Interviewer: How does a binder grip a site where a helix bearing acidic, polar and greasy side chains meets loops of small residues and exposed backbone? The target is a conjugal transfer nickase/helicase domain-containing protein from Yersinia alsatica, and the binder is a nanobody, numbered sequentially rather than by an antibody scheme.

Target: MKRDRHYQQDNGNRKIYVSAEKSRTPITDGIGEHFWQWLLDGCHSGSLAMNTPESRIHFIAGFIFLHSPGIFYQYKSENPSKTIEKPILQKAFERLGRHRRDKGTLYCCYLYKEKAGEGQFKKMSGYLIVTTKLFNHGAIPQDNPLLVIKPNTMI

Starting binder: QVQLVESGGGLVQAGGSLRLSCTASGRTLSNYPMAWFRQAPGKEREFLATVWWATGYTYYMDSVKGRFTISRDKGKNTVYLQMDSLKPEDTAVYYCTAPAVDNYNKKYWGQGTQVTVSS

A model of the two together, with the target as the first chain:
């Protein structure tokens, strides 16, 4: 229950945040958790497309690949009442610390048109999340057979 | 191809219970998410709950958690929605869904079953 004024708002009893000018920006720990819950709900409802060329979510080798920036723009499109800029949303997601962070950079995947490793492909950057963070071990969708994780940017 | 037939709807008094059934035919279901949705008059379809067929793993929206229970019986190719503590706000057409085998984004829908909760 948020007030529409600049002033004090109780966000978990954080009184050191005077809600005036500082808290009227949309970036909070709350928006990151809302994005995460949106992923959970969408994956289980089927409202978030998976494993197609248009999808922002793909499954491979025990991971979920989230296409960046596409997944964040999809969130904004589906949650227009959250007046948040993409960079702020993306940073709020990263602050959750639920994605794989081995190199501190986005992972690269190739999505092939017809057969993995051959012919036309689309290069995508994004996040890897261990699948069990969004799905129970027994609830994991099948892998996208056309997706290949690249360890580096390669030609 | 899968065909889905919902049943078990009807008129019930507030505070009452109903159990909906959704029988699948046409193919063997693997570990795919089967789900219930509802649509009240003049509103958009609302996702309620999912059960993963092979494992029985369940996921619920907060609006129904604790009151509704989704389950399945693999021997009868049937998914259930047990609805307890029903409220007039639960009045809707309830739909069962299953994803297409070759495209998780395509869903098959049953024809729906009406649930009406009187005050």
């Amino acid at each position: 229950m948020k007030r529409d004024r600049h002033y004090q708002q109780d966000n978990g009893n954080r009184k050191i945040y005077v809600s005036a000018e500082k808290s009227r920006t949309p970036i909070t720990d709350g928006i990151g958790e809302h994005f995460w819950q949106w992923l959970l709900d969408g994956c289980h409802s089927g409202s978030l497309a998976m494993n197609t060329p248009e999808s922002r979510i793909h499954f491979i080798a025990g991971f979920i690949f989230l296409h960046s920036p596409g997944i964040f723009y999809q969130y904004k499109s589906e949650n227009p009442s959250k007046t948040i800029e993409k960079p702020i949303l993306q940073k709020a997601f990263e602050r959750l610390g639920r994605h794989r962070r081995d190199k501190g950079t986005l992972y690269c995947c190739y999505l092939y048109k017809e057969k993995a490793g051959e012919g036309q492909f689309k290069k995508m950057s994004g996040y890897l999340i261990v699948t069990t963070k969004l799905f129970n071990h027994g609830a994991i969708p099948q892998d996208n057979p056309l997706l290949v994780i690249k360890p580096n940017t390669m030609i | 191809q899968v065909q889905l037939v919902e049943s078990g709807g009807g008129l019930v008094q507030a505070g009452g219970s109903l159990r909906l059934s959704c029988t699948a035919s046409g193919r063997t279901l693997s570990n795919y998410p089967m789900a219930w949705f509802r649509q009240a008059p003049g509103k958009e379809r609302e996702f309620l709950a999912t059960v993963w067929w092979a494992t029985g793993y369940t996921y619920y929206m907060d609006s129904v958690k604790g009151r509704f229970t989704i389950s399945r019986d693999k021997g009868k190719n049937t998914v259930y929605l047990q609805m307890d503590s029903l409220k007039p706000e639960d009045t809707a057409v309830y739909y069962c869904t299953a994803p297409a085998v070759d495209n998780y984004n395509k869903k098959y829908w049953g024809q729906g079953t009406q649930v009406t909760v009187s005050s």

Designer: It has to combine close packing with well-placed hydrogen bonds. Every structure and binding verdict here comes from computation, not experiment.

Interviewer: Is Asp102Asn, in the binder's CDR3, predicted to be harmful or helpful?

Designer: Helpful, and this design becomes the incumbent, our best so far. The substitution removes a negative charge, but neither residue touches the target steadily, and the binder's Trp52 even stops packing against target Phe135. The contacts leave the gain unexplained.

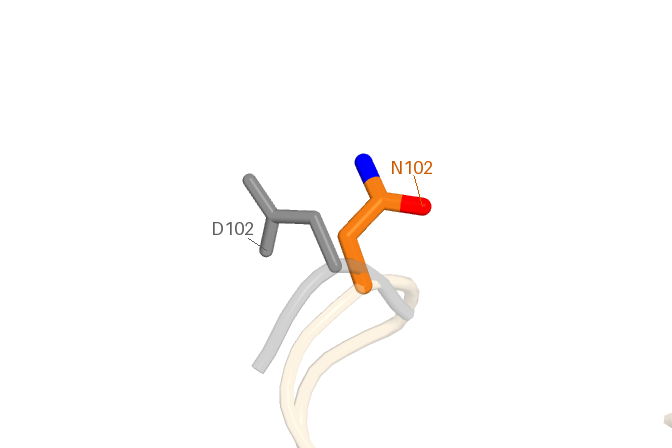
Asp102Asn, with no target residue near enough to draw; close-ups show old side chains in gray, new ones in orange and target residues in blue. These views use one predicted model apiece and draw its polar contacts as dashes; only those that persist from model to model count as bonds in the text.

Interviewer: Tell me plainly whether Pro33Lys, Trp52Tyr and Tyr104Pro together help or harm predicted binding.

Designer: They help greatly, and all three enter the incumbent. In CDR1, Pro33 has no steady contact, whereas Lys33 hydrogen-bonds to the backbone of target Cys43 and His44. In CDR2, Trp52 lies against target Ala139, Ile140 and Pro141; Tyr52 keeps Ala139 and both packs against and hydrogen-bonds to His44. Pro104 gives up the tyrosine's contacts with target Met50 and Pro141.

The pose shifts, and a bond from binder Asn31 to the target's Gly138 backbone gives way to one from binder Tyr32 to the Ala139 backbone. Better anchoring around His44 may explain the gain, but no single substitution can take the credit.

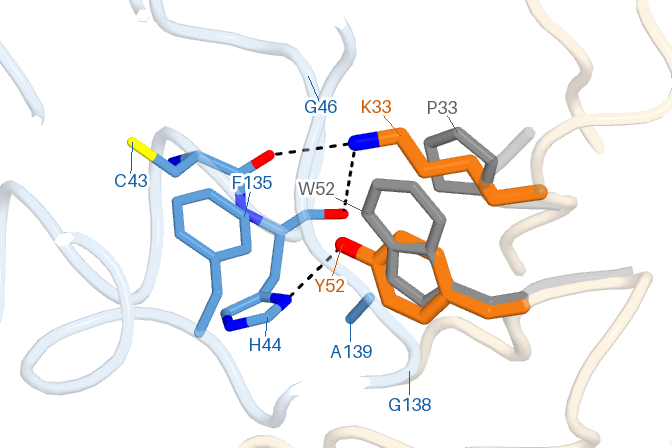
Trp52Tyr and Pro33Lys near target Cys43, His44 and Ala139, with the old binder laid onto the new pose.

Interviewer: Will Tyr57Ser let the binder engage the target more strongly?

Designer: Yes, more strongly by prediction, so Ser57 joins the incumbent. The CDR2 tyrosine rests on target Asn136 and Ala139, while serine only grazes Asn136. Since less contact does better, I infer that a small side chain sits more comfortably beside this loop.

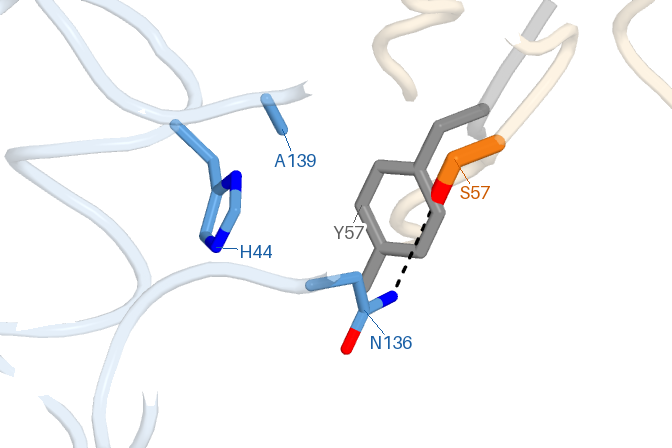
Tyr57Ser with target His44, Asn136 and Ala139.

Interviewer: With Met34Leu, Thr55Ser and Pro99Ile, would the binder hold on more firmly?

Designer: No, less firmly in the model, so the incumbent stands. Position 34 makes no steady contact either way. Ser55 loses threonine's packing on target Gly138, and Ile99 brushes target Ser45 and Gly46, where proline has no steady contact. The pose moves, and binder Tyr32 and Thr50 lose their bonds to the backbone of target Ala139 and His44. Some new packing appears, apparently too little to compensate.

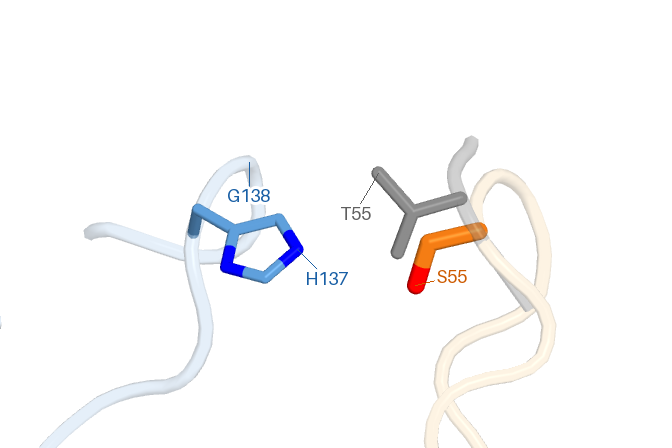
Thr55Ser beside target His137 and Gly138.

Interviewer: Characterise the binding outcome of Ala100Asn.

Designer: Impaired binding is predicted, and we keep alanine. Neither residue at this CDR3 position steadily touches the target, so the effect seems indirect. Binder Asn102 and Pro104 pick up contacts with target Gln142 and Met50, respectively, but Tyr32 loses its bond to target Ala139, perhaps a poor trade.

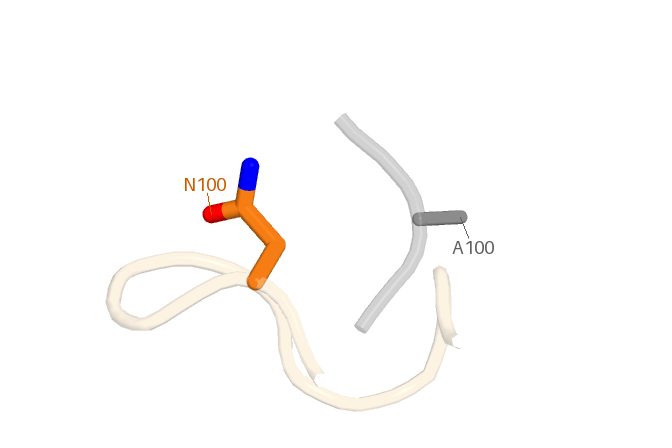
Ala100Asn, with the old binder laid onto the new pose and no target residue close enough to draw.

Interviewer: Are Tyr52Trp, Thr55Ser and Lys107Arg together harmful or helpful?

Designer: Very harmful, by prediction, and none is kept. No reliable pose emerges, so I can only say what is at stake: Tyr52's hold on target His44 and Ala139, Thr55's packing on target Gly138, and Lys107's hydrogen bond to the target's Gly46 backbone. This design cannot apportion the blame.

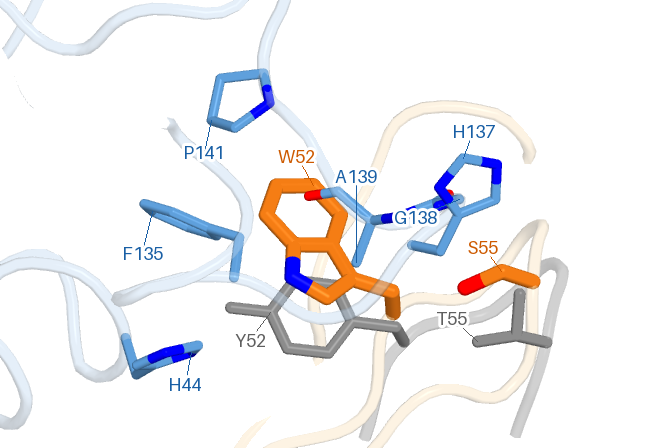
Tyr52Trp and Thr55Ser with target His44, Gly138 and Ala139.

Interviewer: Tell me plainly whether Lys107Arg alone helps or harms.

Designer: It harms predicted binding badly, so lysine stays. Arginine keeps the bond to the target's Gly46 backbone and adds one to the Ser45 backbone. But the pose shifts, and binder Tyr32, Lys33 and Tyr59 lose their bonds to target Ala139, His44 and Gln37, respectively. In this setting, the local gain seems to cost the wider network.

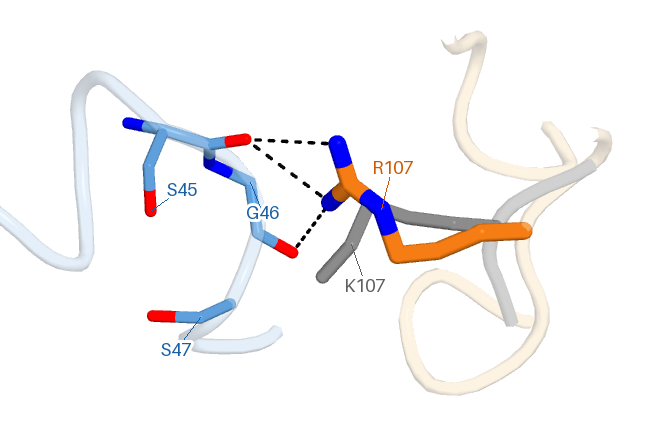
Lys107Arg near target Ser45, Gly46 and Ser47, with the old binder laid onto the new pose.

Interviewer: Will Tyr52Phe, Tyr59Lys and Asn105Asp let the binder engage more strongly?

Designer: No, far less strongly according to the model, which cannot place the binder with confidence. We keep none of them. In the incumbent, Tyr59 hydrogen-bonds to target Gln37 and Asp41 and lies against Leu40, Asp41 and His44. Binder Asn105 packs against target Ala49 and bonds to the Met50 backbone. The substitutions remove Tyr52's hydroxyl, Tyr59's ring and Asn105's side-chain donor, and any of those losses could matter.

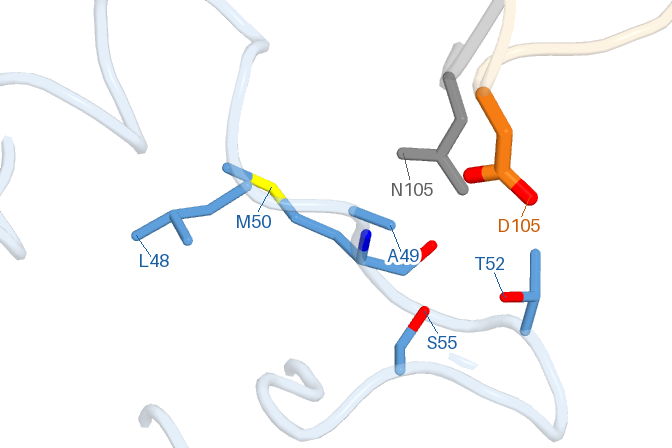
Asn105Asp near target Ala49 and Met50, with the variant laid onto the earlier design's pose.

Interviewer: With Pro99Ile, Val101Lys and Lys107Arg, would it hold on more firmly?

Designer: No, about as firmly in the prediction, leaving the incumbent in place. Ile99 grazes target Ser45, and Lys101 brushes Met50 and the loop from Gly138 to Pro141; neither predecessor makes steady contact. Arg107 again bonds to the target's Ser45 and Gly46 backbone. Binder Asn102 gains bonds to target Gln142, while Tyr32 loses its bond and Asn105 its contacts. Arginine's cost apparently depends on the rest of CDR3.

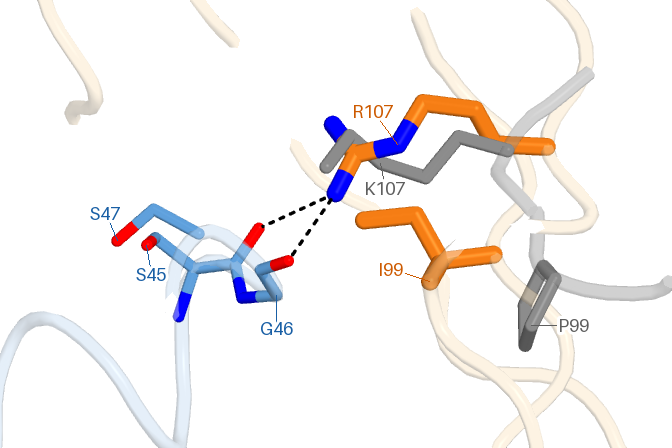
Lys107Arg and Pro99Ile with target Ser45, Gly46 and Ser47.

Interviewer: Characterise the outcome of Tyr52Phe on its own.

Designer: Severely impaired binding is predicted, with no dependable pose, so tyrosine remains. Phenylalanine retains a ring that could pack against target His44 and Ala139, but lacks the hydroxyl. I infer that the hydrogen bond to His44 is central to the incumbent's pose; the starting design, with tryptophan here, sits differently.

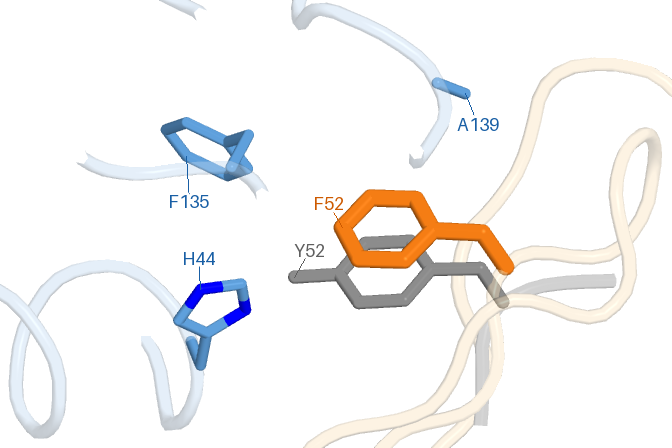
Tyr52Phe with target His44, Phe135 and Ala139.

Interviewer: Is Ser57Asn harmful or helpful?

Designer: Harmful in the model, and serine stays. Asparagine replaces a light touch on target Asn136 with a hydrogen bond to the His137 backbone. That bond may not repay the cost of fitting a larger polar group and stripping away its water.

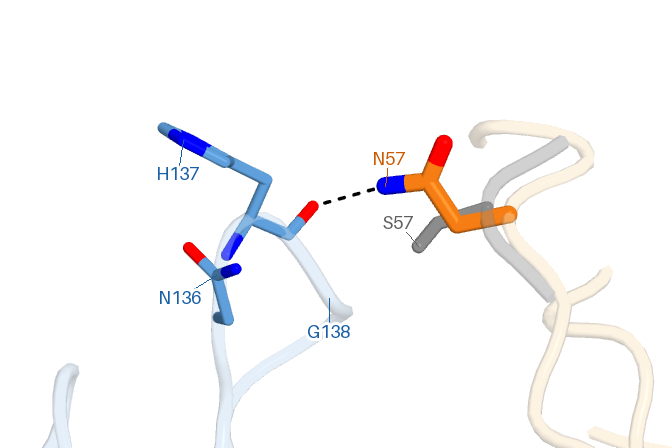
Ser57Asn beside target Asn136, His137 and Gly138.

Interviewer: Tell me plainly whether Thr55Ser alone helps or harms.

Designer: Neither, really, as predicted, so we retain threonine. Serine, a methyl group smaller, exchanges packing on target Gly138 for a hydrogen bond to the His137 backbone. The trade looks even, suggesting that this substitution alone does not explain the setbacks in the earlier combinations.

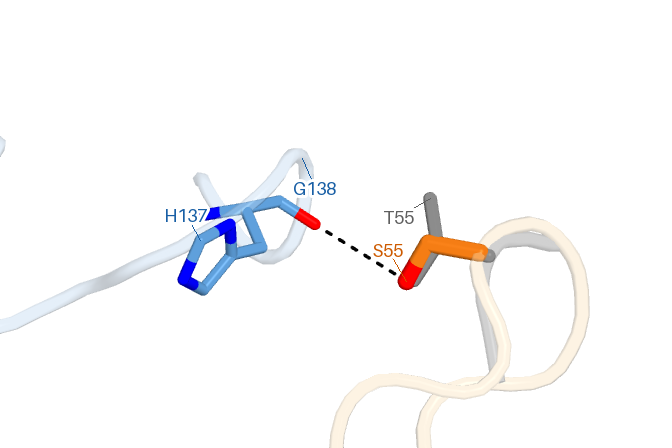
Thr55Ser near target His137 and Gly138, with the old binder laid onto the new pose.

Interviewer: Will Thr50Asn, Thr58Val and Tyr59Asp let the binder engage more strongly?

Designer: No, predicted binding is far weaker, without a trustworthy pose, and the incumbent holds. Its Thr50 bonds to the target's His44 backbone, Thr58 just reaches target Asn136, and Tyr59 lies along the helix. Asp59 would remove the ring and put a negative charge near target Asp41. Repulsion is plausible, though these substitutions are not separated.

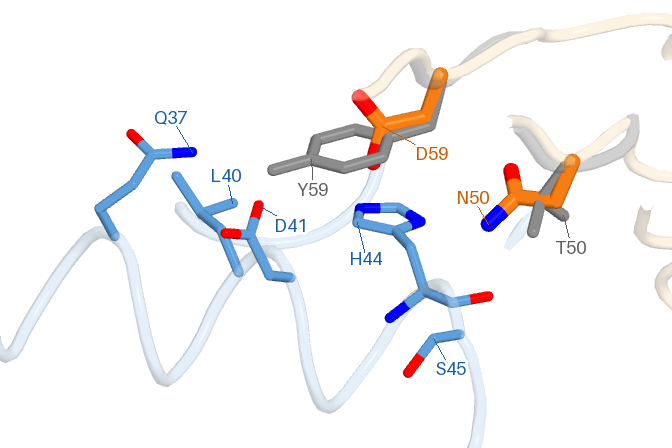
Tyr59Asp and Thr50Asn near target Gln37, Asp41 and His44, with the variant laid onto the earlier design's pose.

Interviewer: With Ser57Lys, would it hold on more firmly?

Designer: No, much less firmly in the model, so serine is retained. Lysine only skims target His137, as serine does Asn136. Those contacts hardly explain such a drop, but serine outdoes tyrosine, asparagine and lysine here, consistent with a preference for small size.

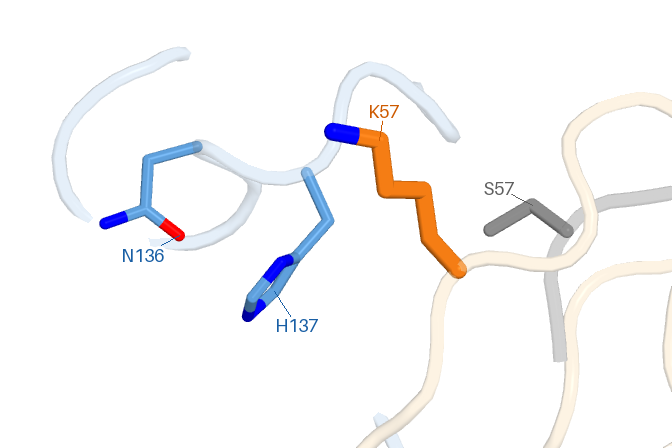
Ser57Lys beside target Asn136 and His137.

Interviewer: Characterise the outcome of Tyr32Glu, Tyr52Leu and Tyr59Phe.

Designer: Greatly impaired binding is predicted, the pose is unresolved, and none carries forward. In the incumbent, these tyrosines all pack and hydrogen-bond: Tyr32 with target Ala139, Tyr52 around His44, and Tyr59 along the helix at Gln37 and Asp41. Every hydroxyl goes, and only position 59 keeps a ring. Their individual shares of the loss are unknown.

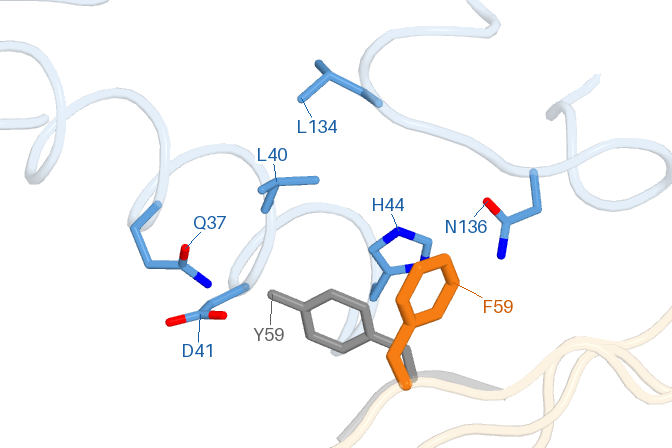
Tyr59Phe near target Gln37, Leu40, Asp41 and His44, with the variant laid onto the earlier design's pose.

Interviewer: Is Lys107Thr harmful or helpful?

Designer: Neither; the prediction is roughly neutral, and the incumbent keeps lysine. The shorter threonine loses the bond to the target's Gly46 backbone and makes no steady contact, so that bond appears dispensable.

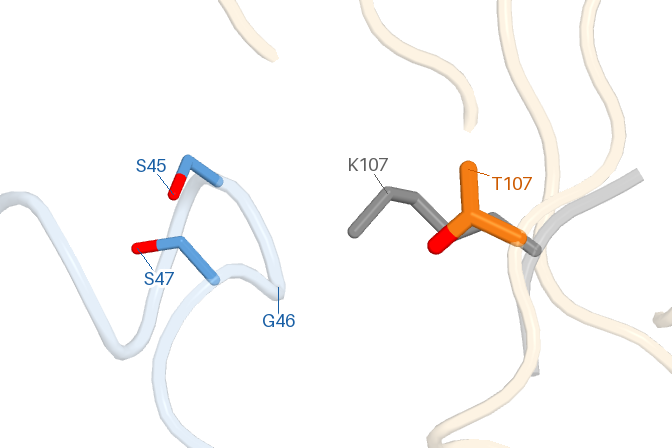
Lys107Thr with target Ser45, Gly46 and Ser47.

Interviewer: Which design comes out best overall?

Designer: The one carrying Pro33Lys, Trp52Tyr, Tyr57Ser, Asp102Asn and Tyr104Pro. It is predicted to bind far better than the start, with a confidently modelled interface.

Final binder: QVQLVESGGGLVQAGGSLRLSCTASGRTLSNYKMAWFRQAPGKEREFLATVYWATGSTYYMDSVKGRFTISRDKGKNTVYLQMDSLKPEDTAVYYCTAPAVNNPNKKYWGQGTQVTVSS

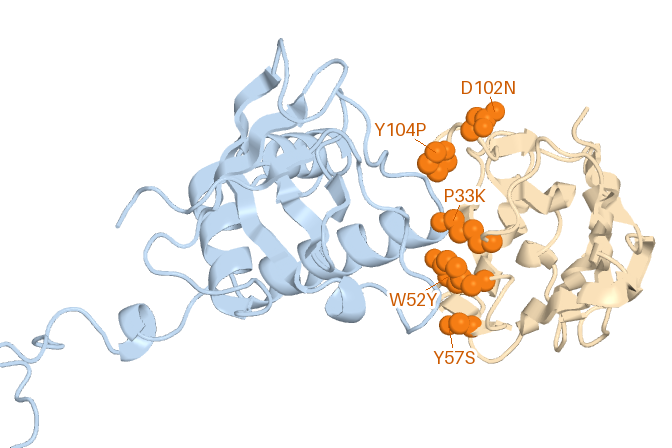
The whole final complex, with the target pale blue, the binder pale orange and side chains that differ from the start as orange spheres.

Interviewer: What does this target want from a binder?

Designer: The predictions favor a network centred on target His44, with binder Lys33 and Thr50 bonding to its backbone and Tyr52 supplying a ring and hydroxyl. The case for Tyr52 is clearest, since it is changed in isolation. Binder Tyr59 covers the helix around Gln37 and Asp41, supported by framework Phe47 and Met61, while Tyr32 and Asn105 hold the target's loops at Ala139 and Met50. Those roles rest mainly on contacts and combined substitutions.

Elsewhere on the binder, the models favor small serine at 57, alanine over asparagine at 100 and asparagine over aspartate at 102. They accept threonine or serine at 55, and lysine or threonine at 107. They argue against removing Tyr52's hydroxyl, enlarging position 57, introducing Arg107 alone, or gaining a peripheral hydrogen bond at the expense of the central network.